# Nanobody design against a cyclophilin TM1367-like domain

The target was the cyclophilin TM1367-like domain-containing protein from a Thermoproteota archaeon.

Target sequence: MLEGVGEYTIKMRTKSGTIKILLTRHLSPITVERLHKSVPLSGLTIKTKDLLYISVNLEGRLERPLRRLKKGQLAFSPANKSIIIALEDLDIDFPVTPLGEVIEGMEVLTSLGTGEKVVLFN

Starting nanobody (numbered sequentially, not by an antibody scheme): QVQLVESGGGLVQAGGSLRLSCAASGSSFSFYFVGWYRQAPGKQRELVAVIASGGSTNYADSVEGRSTISSDNAKNTVYLQLSSLKPEDTAVYYCNALLIDGERPTGLLQYWGQGTQVTVSS

Computed backbone of the complex, before any changes:
Amino acid sequence: MLEGVGEYTIKMRTKSGTIKILLTRHLSPITVERLHKSVPLSGLTIKTKDLLYISVNLEGRLERPLRRLKKGQLAFSPANKSIIIALEDLDIDFPVTPLGEVIEGMEVLTSLGTGEKVVLFN
Amino acid sequence: QVQLVESGGGLVQAGGSLRLSCAASGSSFSFYFVGWYRQAPGKQRELVAVIASGGSTNYADSVEGRSTISSDNAKNTVYLQLSSLKPEDTAVYYCNALLIDGERPTGLLQYWGQGTQVTVSS
């Protein structure tokens, strides 16, 4: 076990490179633990102007919801069945469960498009 | 306004096959992401398979190797072929479509069908 207390590092493999993500348990303890236990987890990207959605098979509910994200922040949207990553600071019109943040590879994220297969893993 | 209509469900013996259809009606437009989800009694709705507008696909582990998602753009229809069916596949299957909406900050419109029942007997 290489994780610190309350934090986990996971990676996302894409065709354009690998992204490192810090999951922070105290943001949403139930959902962060569930995500961490679910890797390796495949997803399909949907790119919008300000958000990257990753459609995944992850169970989750709203937990400590936010309606504002900072660039690089990672959250789960139960309504969209997706992990989302903010590409810019923004207010959103739906609540999301905060999970953590991208710590390396933001430039890889900005190069991704819609319909790209990605894998979240340890 | 888009309407999604699922069809092709029914009762089938274990080991059998079904093809589910999701037909879209309403204004002409391109789907960016179409997914099949399912919900068994007492469980959360879970992803089964997704197809993006460019043809990329992703499958839940539980159906990988025994399912195929495909599209027929001329008919505005997405198909889910399920084979080697198990009693555990018994669920209501829902179609979900996501379209890009350039007027919204999040950029997505989400539509759900009403569902089609699949029952797999032993």
């Amino acid at each position: 076990m290489l994780e610190g207390v309350g934090e986990y590092t996971i990676k996302m493999r894409t065709k354009s490179g690998t992204i490192k993500i810090l999951l922070t348990r105290h943001l949403s303890p139930i959902t962060v633990e569930r995500l961490h236990k679910s890797v390796p987890l495949s997803g399909l990207t949907i790119k919008t102007k300000d958000l990257l959605y990753i459609s995944v098979n992850l169970e989750g509910r709203l937990e400590r919801p936010l309606r504002r994200l900072k660039k690089g922040q990672l959250a789960f949207s139960p309504a969209n069945k997706s992990i989302i990553i903010a590409l810019e600071d923004l207010d959103i019109d739906f609540p999301v469960t905060p999970l953590g943040e991208v710590i390396e590879g933001m430039e890889v994220l900005t190069s991704l498009g819609t319909g790209e297969k990605v894998v979240l893993f340890n | 306004q888009v309407q999604l209509v699922e069809s092709g469900g029914g009762l089938v013996q274990a080991g059998g096959s079904l093809r589910l259809s999701c037909a879209a009606s309403g204004s002409s437009f391109s789907f960016y992401f179409v997914g099949w989800y399912r919900q068994a009694p007492g469980k959360q709705r879970e992803l089964v398979a997704v197809i993006a507008s460019g043809g990329s696909t992703n499958y839940a582990d539980s159906v990988e190797g025994r399912s195929t998602i495909s599209s027929d753009n001329a008919k505005n229809t997405v198909y889910l072929q399920l084979s080697s069916l198990k009693p555990e596949d018994t669920a209501v299957y829902y179609c979900n479509a996501l379209l890009i909406d350039g007027e919204r900050p999040t950029g997505l419109l989400q539509y759900w069908g009403q569902g089609t029942q699949v029952t797999v007997s032993s």

All structures and effects described here came from computer predictions evaluated at the interface, not from measurements.

## 1. R104N

The CDR3 swap R104N was predicted to impair binding, so the starting nanobody remained the template. R104 had formed a salt bridge with D93 in a target loop. Asparagine is shorter and neutral, so lost charge or reach may have been responsible, although the variant could not be placed reliably on the target.

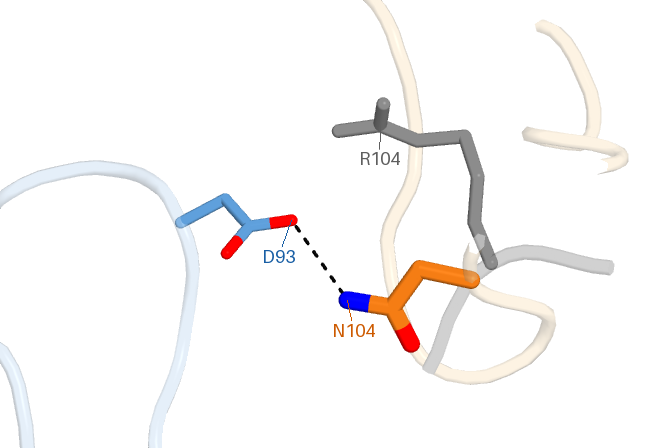
R104N near target D93, with the old side chain gray, the new one orange and the target's residues blue. The close-ups each come from a single predicted structure, whose polar contacts are dashed; only those that persist from model to model count as bonds in the text.

## 2. S56R and I100L

Combining S56R in CDR2 with I100L in CDR3 gave an expected weaker binder, and neither swap was kept. S56 had rested against target G115 and hydrogen-bonded to its backbone, while I100 had packed against target T48. Arginine may have been too long for such a close approach, but the binding mode was uncertain and leucine's different branching could also have mattered.

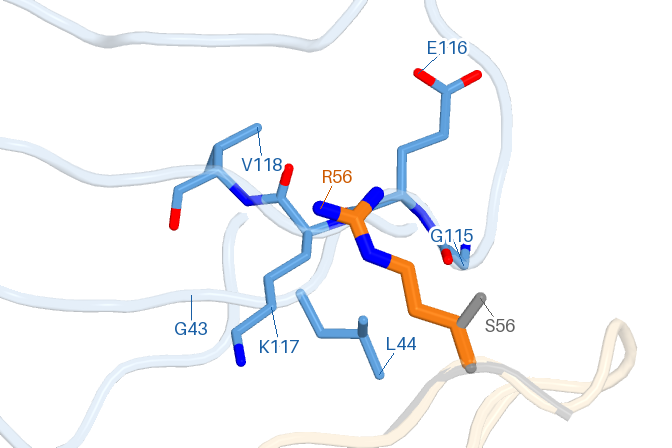
S56R laid onto the earlier design's pose, beside target L44, G115 and K117.

## 3. Y32L, F33G and L108M

Together, Y32L and F33G in CDR1 and L108M in CDR3 were predicted to impair binding, leaving the template unchanged. Y32 had lain against target T114, F33 across target L44, I46 and S55, and L108 against target Y53. No dependable placement emerged. Removing the F33 ring from a largely hydrophobic patch was a plausible cause, though it was not tested alone.

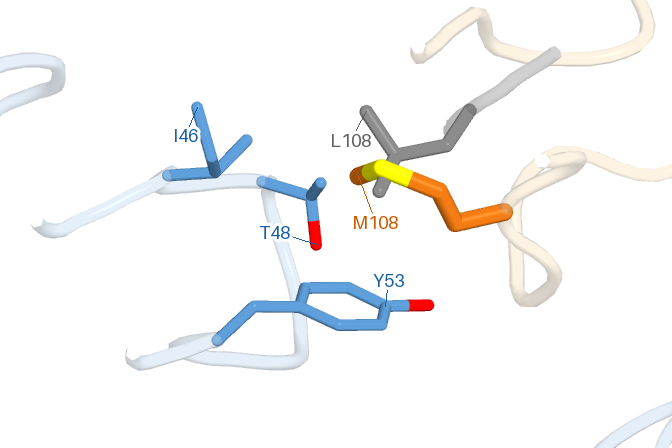
L108M with target I46, T48 and Y53.

## 4. V50L and S56Y

The design with V50L and S56Y, both in CDR2, was expected to bind more weakly and was dropped. V50 had packed against target L44, and S56 had hydrogen-bonded to the backbone of target G115. Both swaps added bulk where small residues already reached the target, which suggested crowding, but the model was too uncertain to show it.

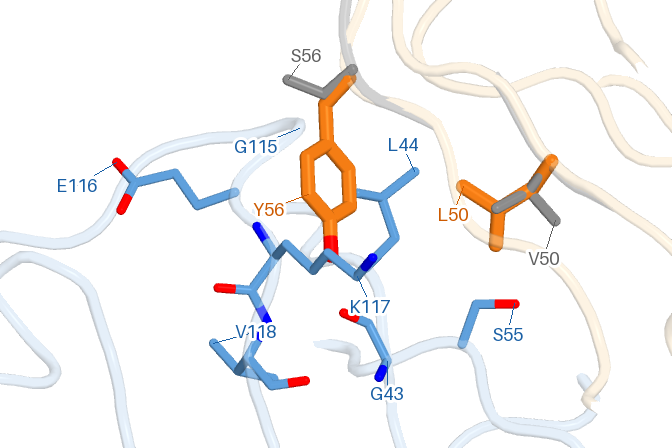
S56Y and V50L laid onto the earlier design's pose, near target L44, S55 and G115.

## 5. F33N, S56G and I100R

Binding was predicted to suffer with F33N, S56G and I100R, so the template stayed. The new contacts could not be established. Polar side chains replaced the nonpolar ones that had covered target L44, I46 and T48, and glycine removed the hydroxyl beside target G115. Any of these changes could have contributed.

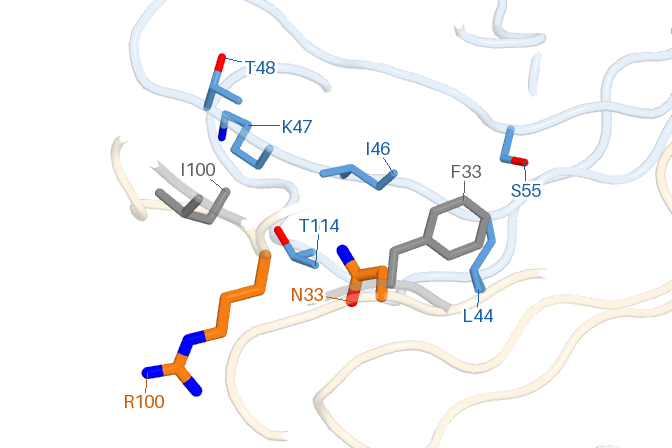
F33N and I100R laid onto the earlier design's pose, near target L44, I46, T48 and S55.

## 6. Q110N

Q110N in CDR3 was predicted to leave binding about the same and was not adopted. Q110 had hydrogen-bonded to the backbone of target A79, and asparagine offered the same amide on a shorter side chain. Whether the bond survived was unclear, because the variant's position on the target was uncertain.

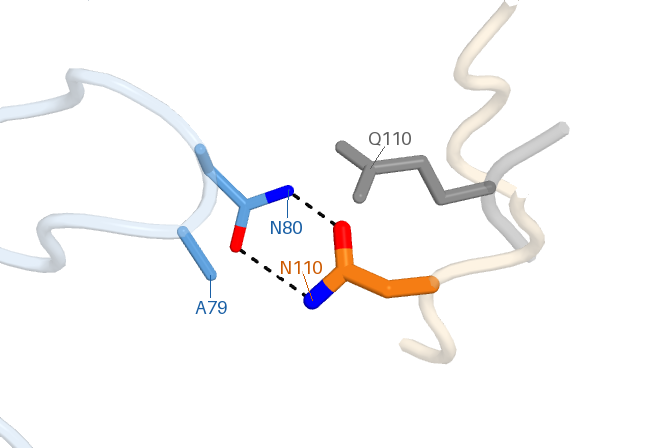
Q110N beside target A79 and N80.

## 7. Y32P and Q110L

The pair Y32P and Q110L was predicted to improve binding, and this design became the template. P32 only grazed target T114, where tyrosine had packed. L110 gave up the hydrogen bond to target A79 and lay in light contact with it and neighboring N80. These sparser contacts did not explain the gain. Proline might have stiffened CDR1, but neither swap could be credited separately.

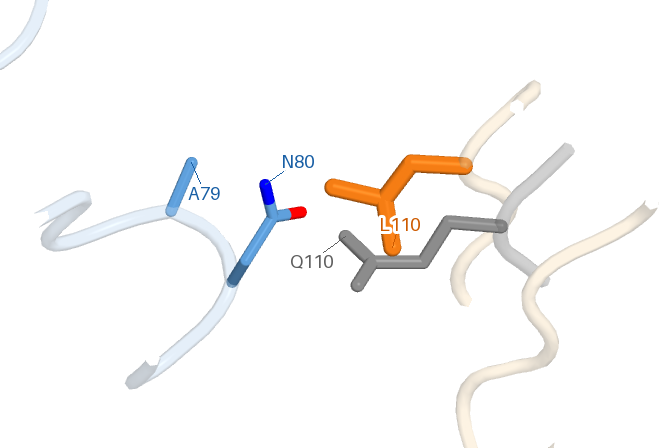
Q110L beside target A79 and N80.

## 8. R104D, L108F and L110R

Three CDR3 swaps, R104D, L108F and L110R, produced an expected weaker binder and were discarded. R104D put a negative charge where arginine had paired with target D93, possibly causing repulsion. L108F enlarged a residue packed against target T48 and Y53, and L110R added charge near target A79 and N80. Without a reliable model of the complex, their effects could not be untangled.

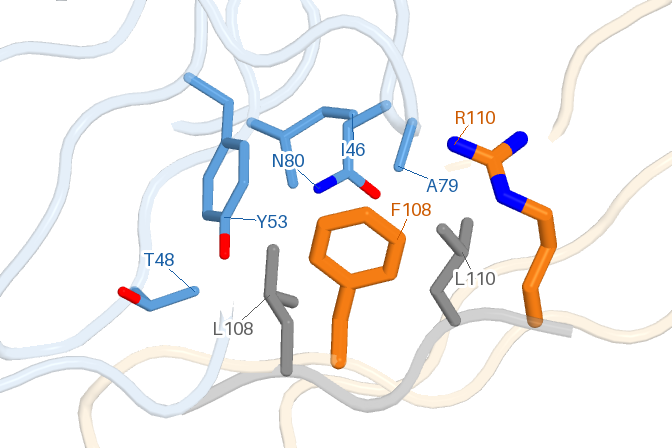
L108F and L110R with target T48, Y53, A79 and N80.

## 9. A52N, T57Q and G107N

A52N and T57Q in CDR2, with G107N in CDR3, were predicted to impair binding and were not carried forward. The original residues had made only light contacts: A52 with target L44, T114 and G115, T57 with target L44 and K117, and G107 with target T48. The larger amides may have lacked room, though no trustworthy placement was available to confirm this.

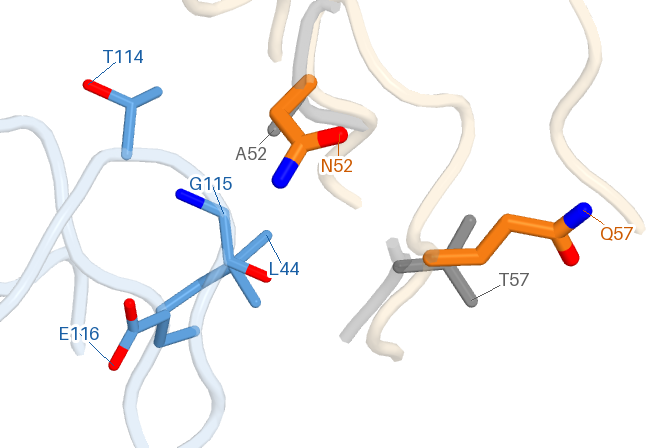
A52N and T57Q laid onto the earlier design's pose, near target L44, T114 and G115.

## 10. P105F

With P105F in CDR3, the nanobody was expected to be a weaker binder, so proline stayed. P105 had brushed target D50, L90 and D91. Phenylalanine packed against target T48 instead, and the nanobody shifted. R104 lost its salt bridge to target D93, T106 its packing on target I92, and L108 its packing on target T48. The new contact apparently did not make up for disturbing the rest of the loop.

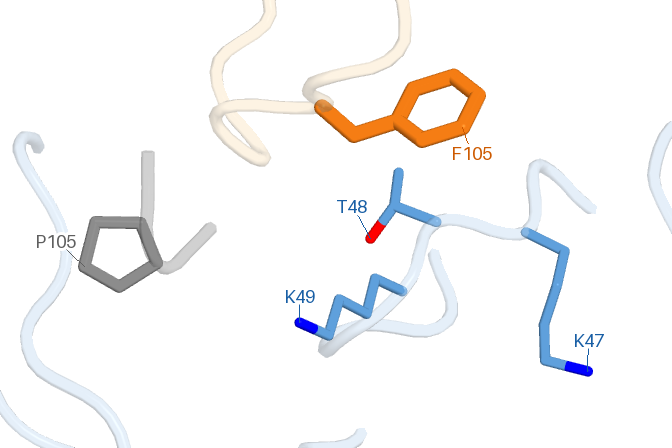
P105F near target K47, T48 and K49, with the old binder laid onto the new pose.

## 11. P32L and T57K

P32L with T57K was predicted to impair binding severely, and the template was retained. P32 had only just reached target T114, and T57 had skimmed target L44 and K117. Lysine might have been repelled by target K117, while leucine removed proline's constraint on CDR1. Both ideas remained tentative, since the variant had no well-defined binding mode.

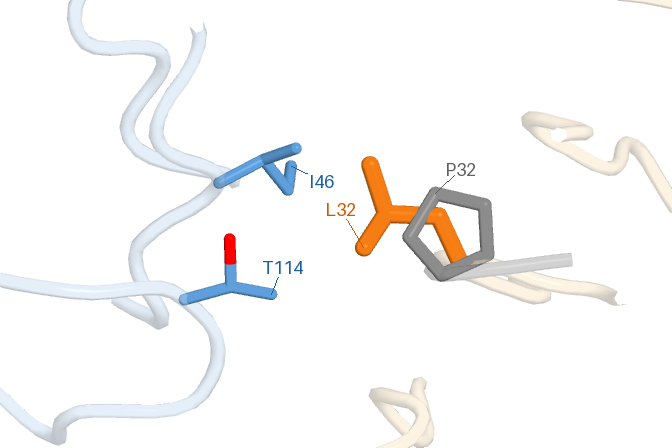
P32L laid onto the earlier design's pose, near target I46 and T114.

## 12. V50R and T106I

A far weaker binder was expected from V50R and T106I, and both were set aside. V50R put a long, charged side chain where valine had met hydrophobic target L44. In CDR3, T106 had nestled against target L51, I92 and F94 while its backbone hydrogen-bonded to target T48. Isoleucine may have been too large there, although the new arrangement could not be resolved.

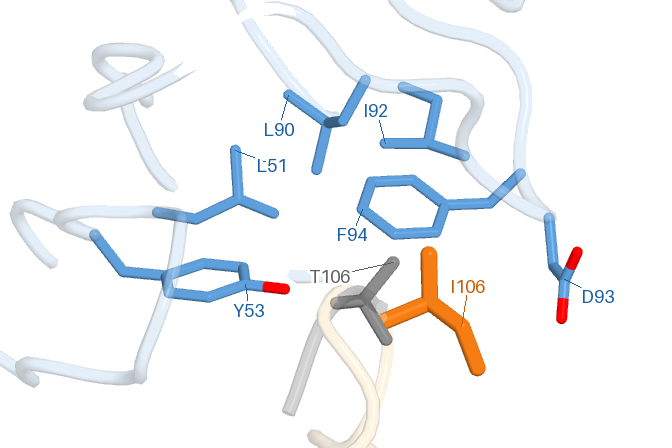
T106I among target L51, Y53, I92 and F94.

## 13. L98I

L98I in CDR3 was predicted to improve binding and gave the new template. Isoleucine touched target I46 more lightly than leucine had, but nanobody I100 now packed against that residue. Framework Q44 gained a hydrogen bond to the backbone of target G60, and N58 in CDR2 regained one to the backbone of target S42, while S56 lost its packing on target G115. The benefit therefore seemed indirect, perhaps from a subtle resettling of the interface.

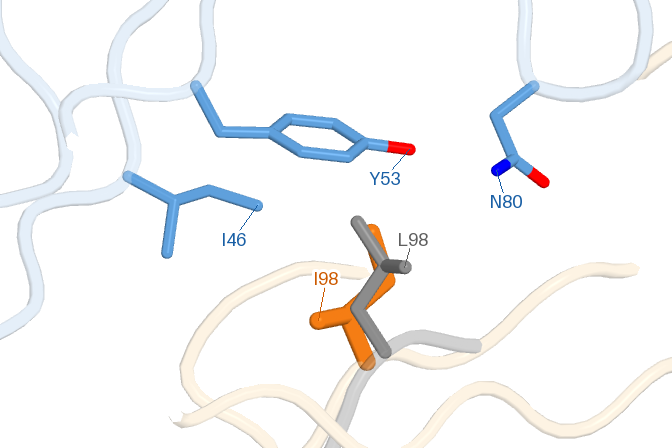
L98I with target I46, Y53 and N80.

## 14. G102T and T106I

The CDR3 swaps G102T and T106I were predicted to impair binding greatly, so the template stood. Position 102 made no lasting target contact with either residue. I106 merely grazed target D93 and F94, losing threonine's snug fit against target L51, I92 and F94 and the backbone hydrogen bond to target T48. Nanobody Q44 also lost its bond to target G60. This pointed to a poor fit for isoleucine, though replacing glycine could also have strained the loop.

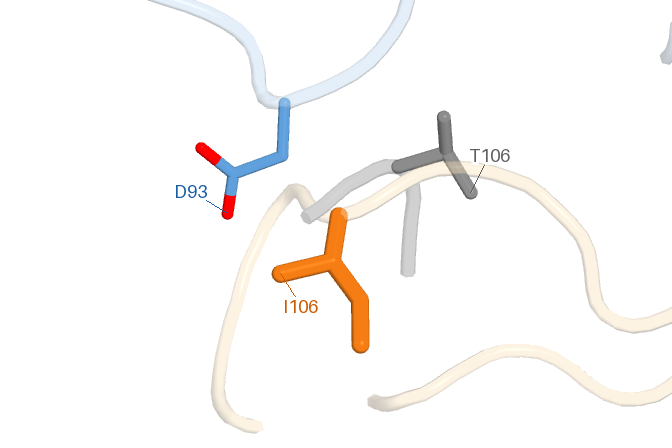
T106I near target D93, with the old binder laid onto the new pose.

## 15. T57S, R104K and L110P

T57S, R104K and L110P together gave an expected stronger binder, and all three were kept. S57 preserved the hydrogen bond that the T57 backbone had made to target K117. K104 retained a positive charge but exchanged the salt bridge with target D93 for light contact with target T48 and K49. P110 had no consistent contact, whereas leucine had brushed target N80. These contacts did not account for the gain, but they suggested that the salt bridge was dispensable in this combination.

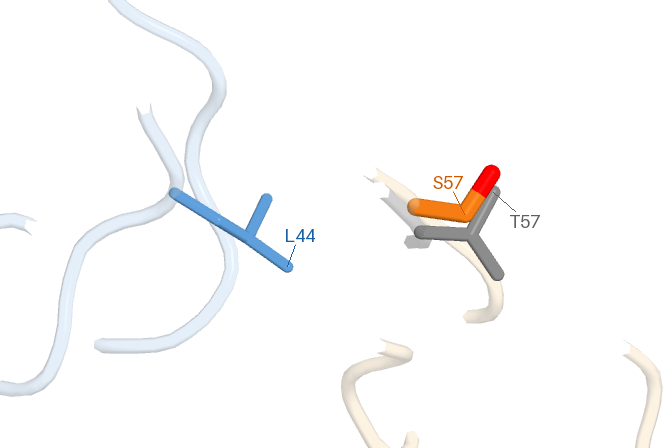
T57S beside target L44.

## The best design and what the target favored

Design 15 was the best overall, differing from the start by Y32P, T57S, L98I, R104K and Q110P. It was expected to be a far stronger binder than the starting nanobody, with moderate confidence in its modelled interface.

Best sequence: QVQLVESGGGLVQAGGSLRLSCAASGSSFSFPFVGWYRQAPGKQRELVAVIASGGSSNYADSVEGRSTISSDNAKNTVYLQLSSLKPEDTAVYYCNAILIDGEKPTGLLPYWGQGTQVTVSS

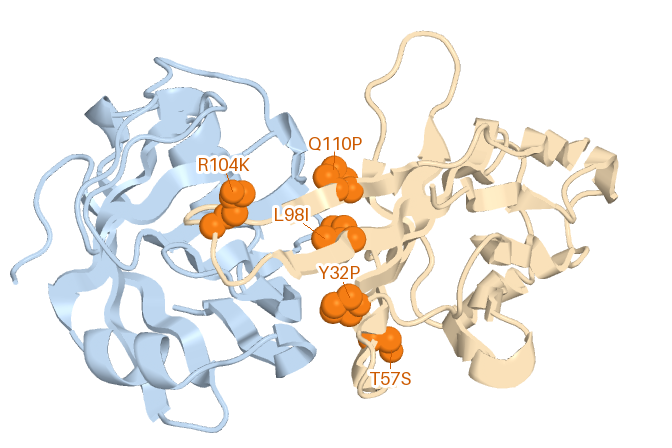
The whole final complex, with the target pale blue, the binder pale orange and the side chains that differ from the start as orange spheres.

The predictions favored nonpolar cover for the target's strands. Nanobody F33 lay over target L44, I46 and S55, V50 met target L44, I100 met target I46 and T114, and L108 met target T48 and Y53. Isoleucine was preferred to leucine at nanobody position 98. From the framework, Y37 and R45 engaged target K81, Q44 met target R61, and A60 met target N57.

In CDR2, the predictions favored compact residues that could approach the target closely. A52 packed against target G115, S56 and N58 hydrogen-bonded to the backbones of target G115 and S42, and the S57 backbone bonded to target K117.

In CDR3, they favored proline at 105, whose backbone bonded to target T48 and D50, and threonine at 106, which fitted against target L51, I92 and F94 and bonded through its backbone to target Y53. A long, positive side chain appeared to suit 104, even without the salt bridge. Nanobody positions 32 and 110 needed little direct contact and accepted proline.

The predictions argued against asparagine at nanobody position 104 and phenylalanine at 105. Less certainly, because these swaps came only in combination, they also disfavored removing the F33 ring, enlarging CDR2 residues, replacing S56 with glycine, and placing aspartate at 104 or isoleucine at 106.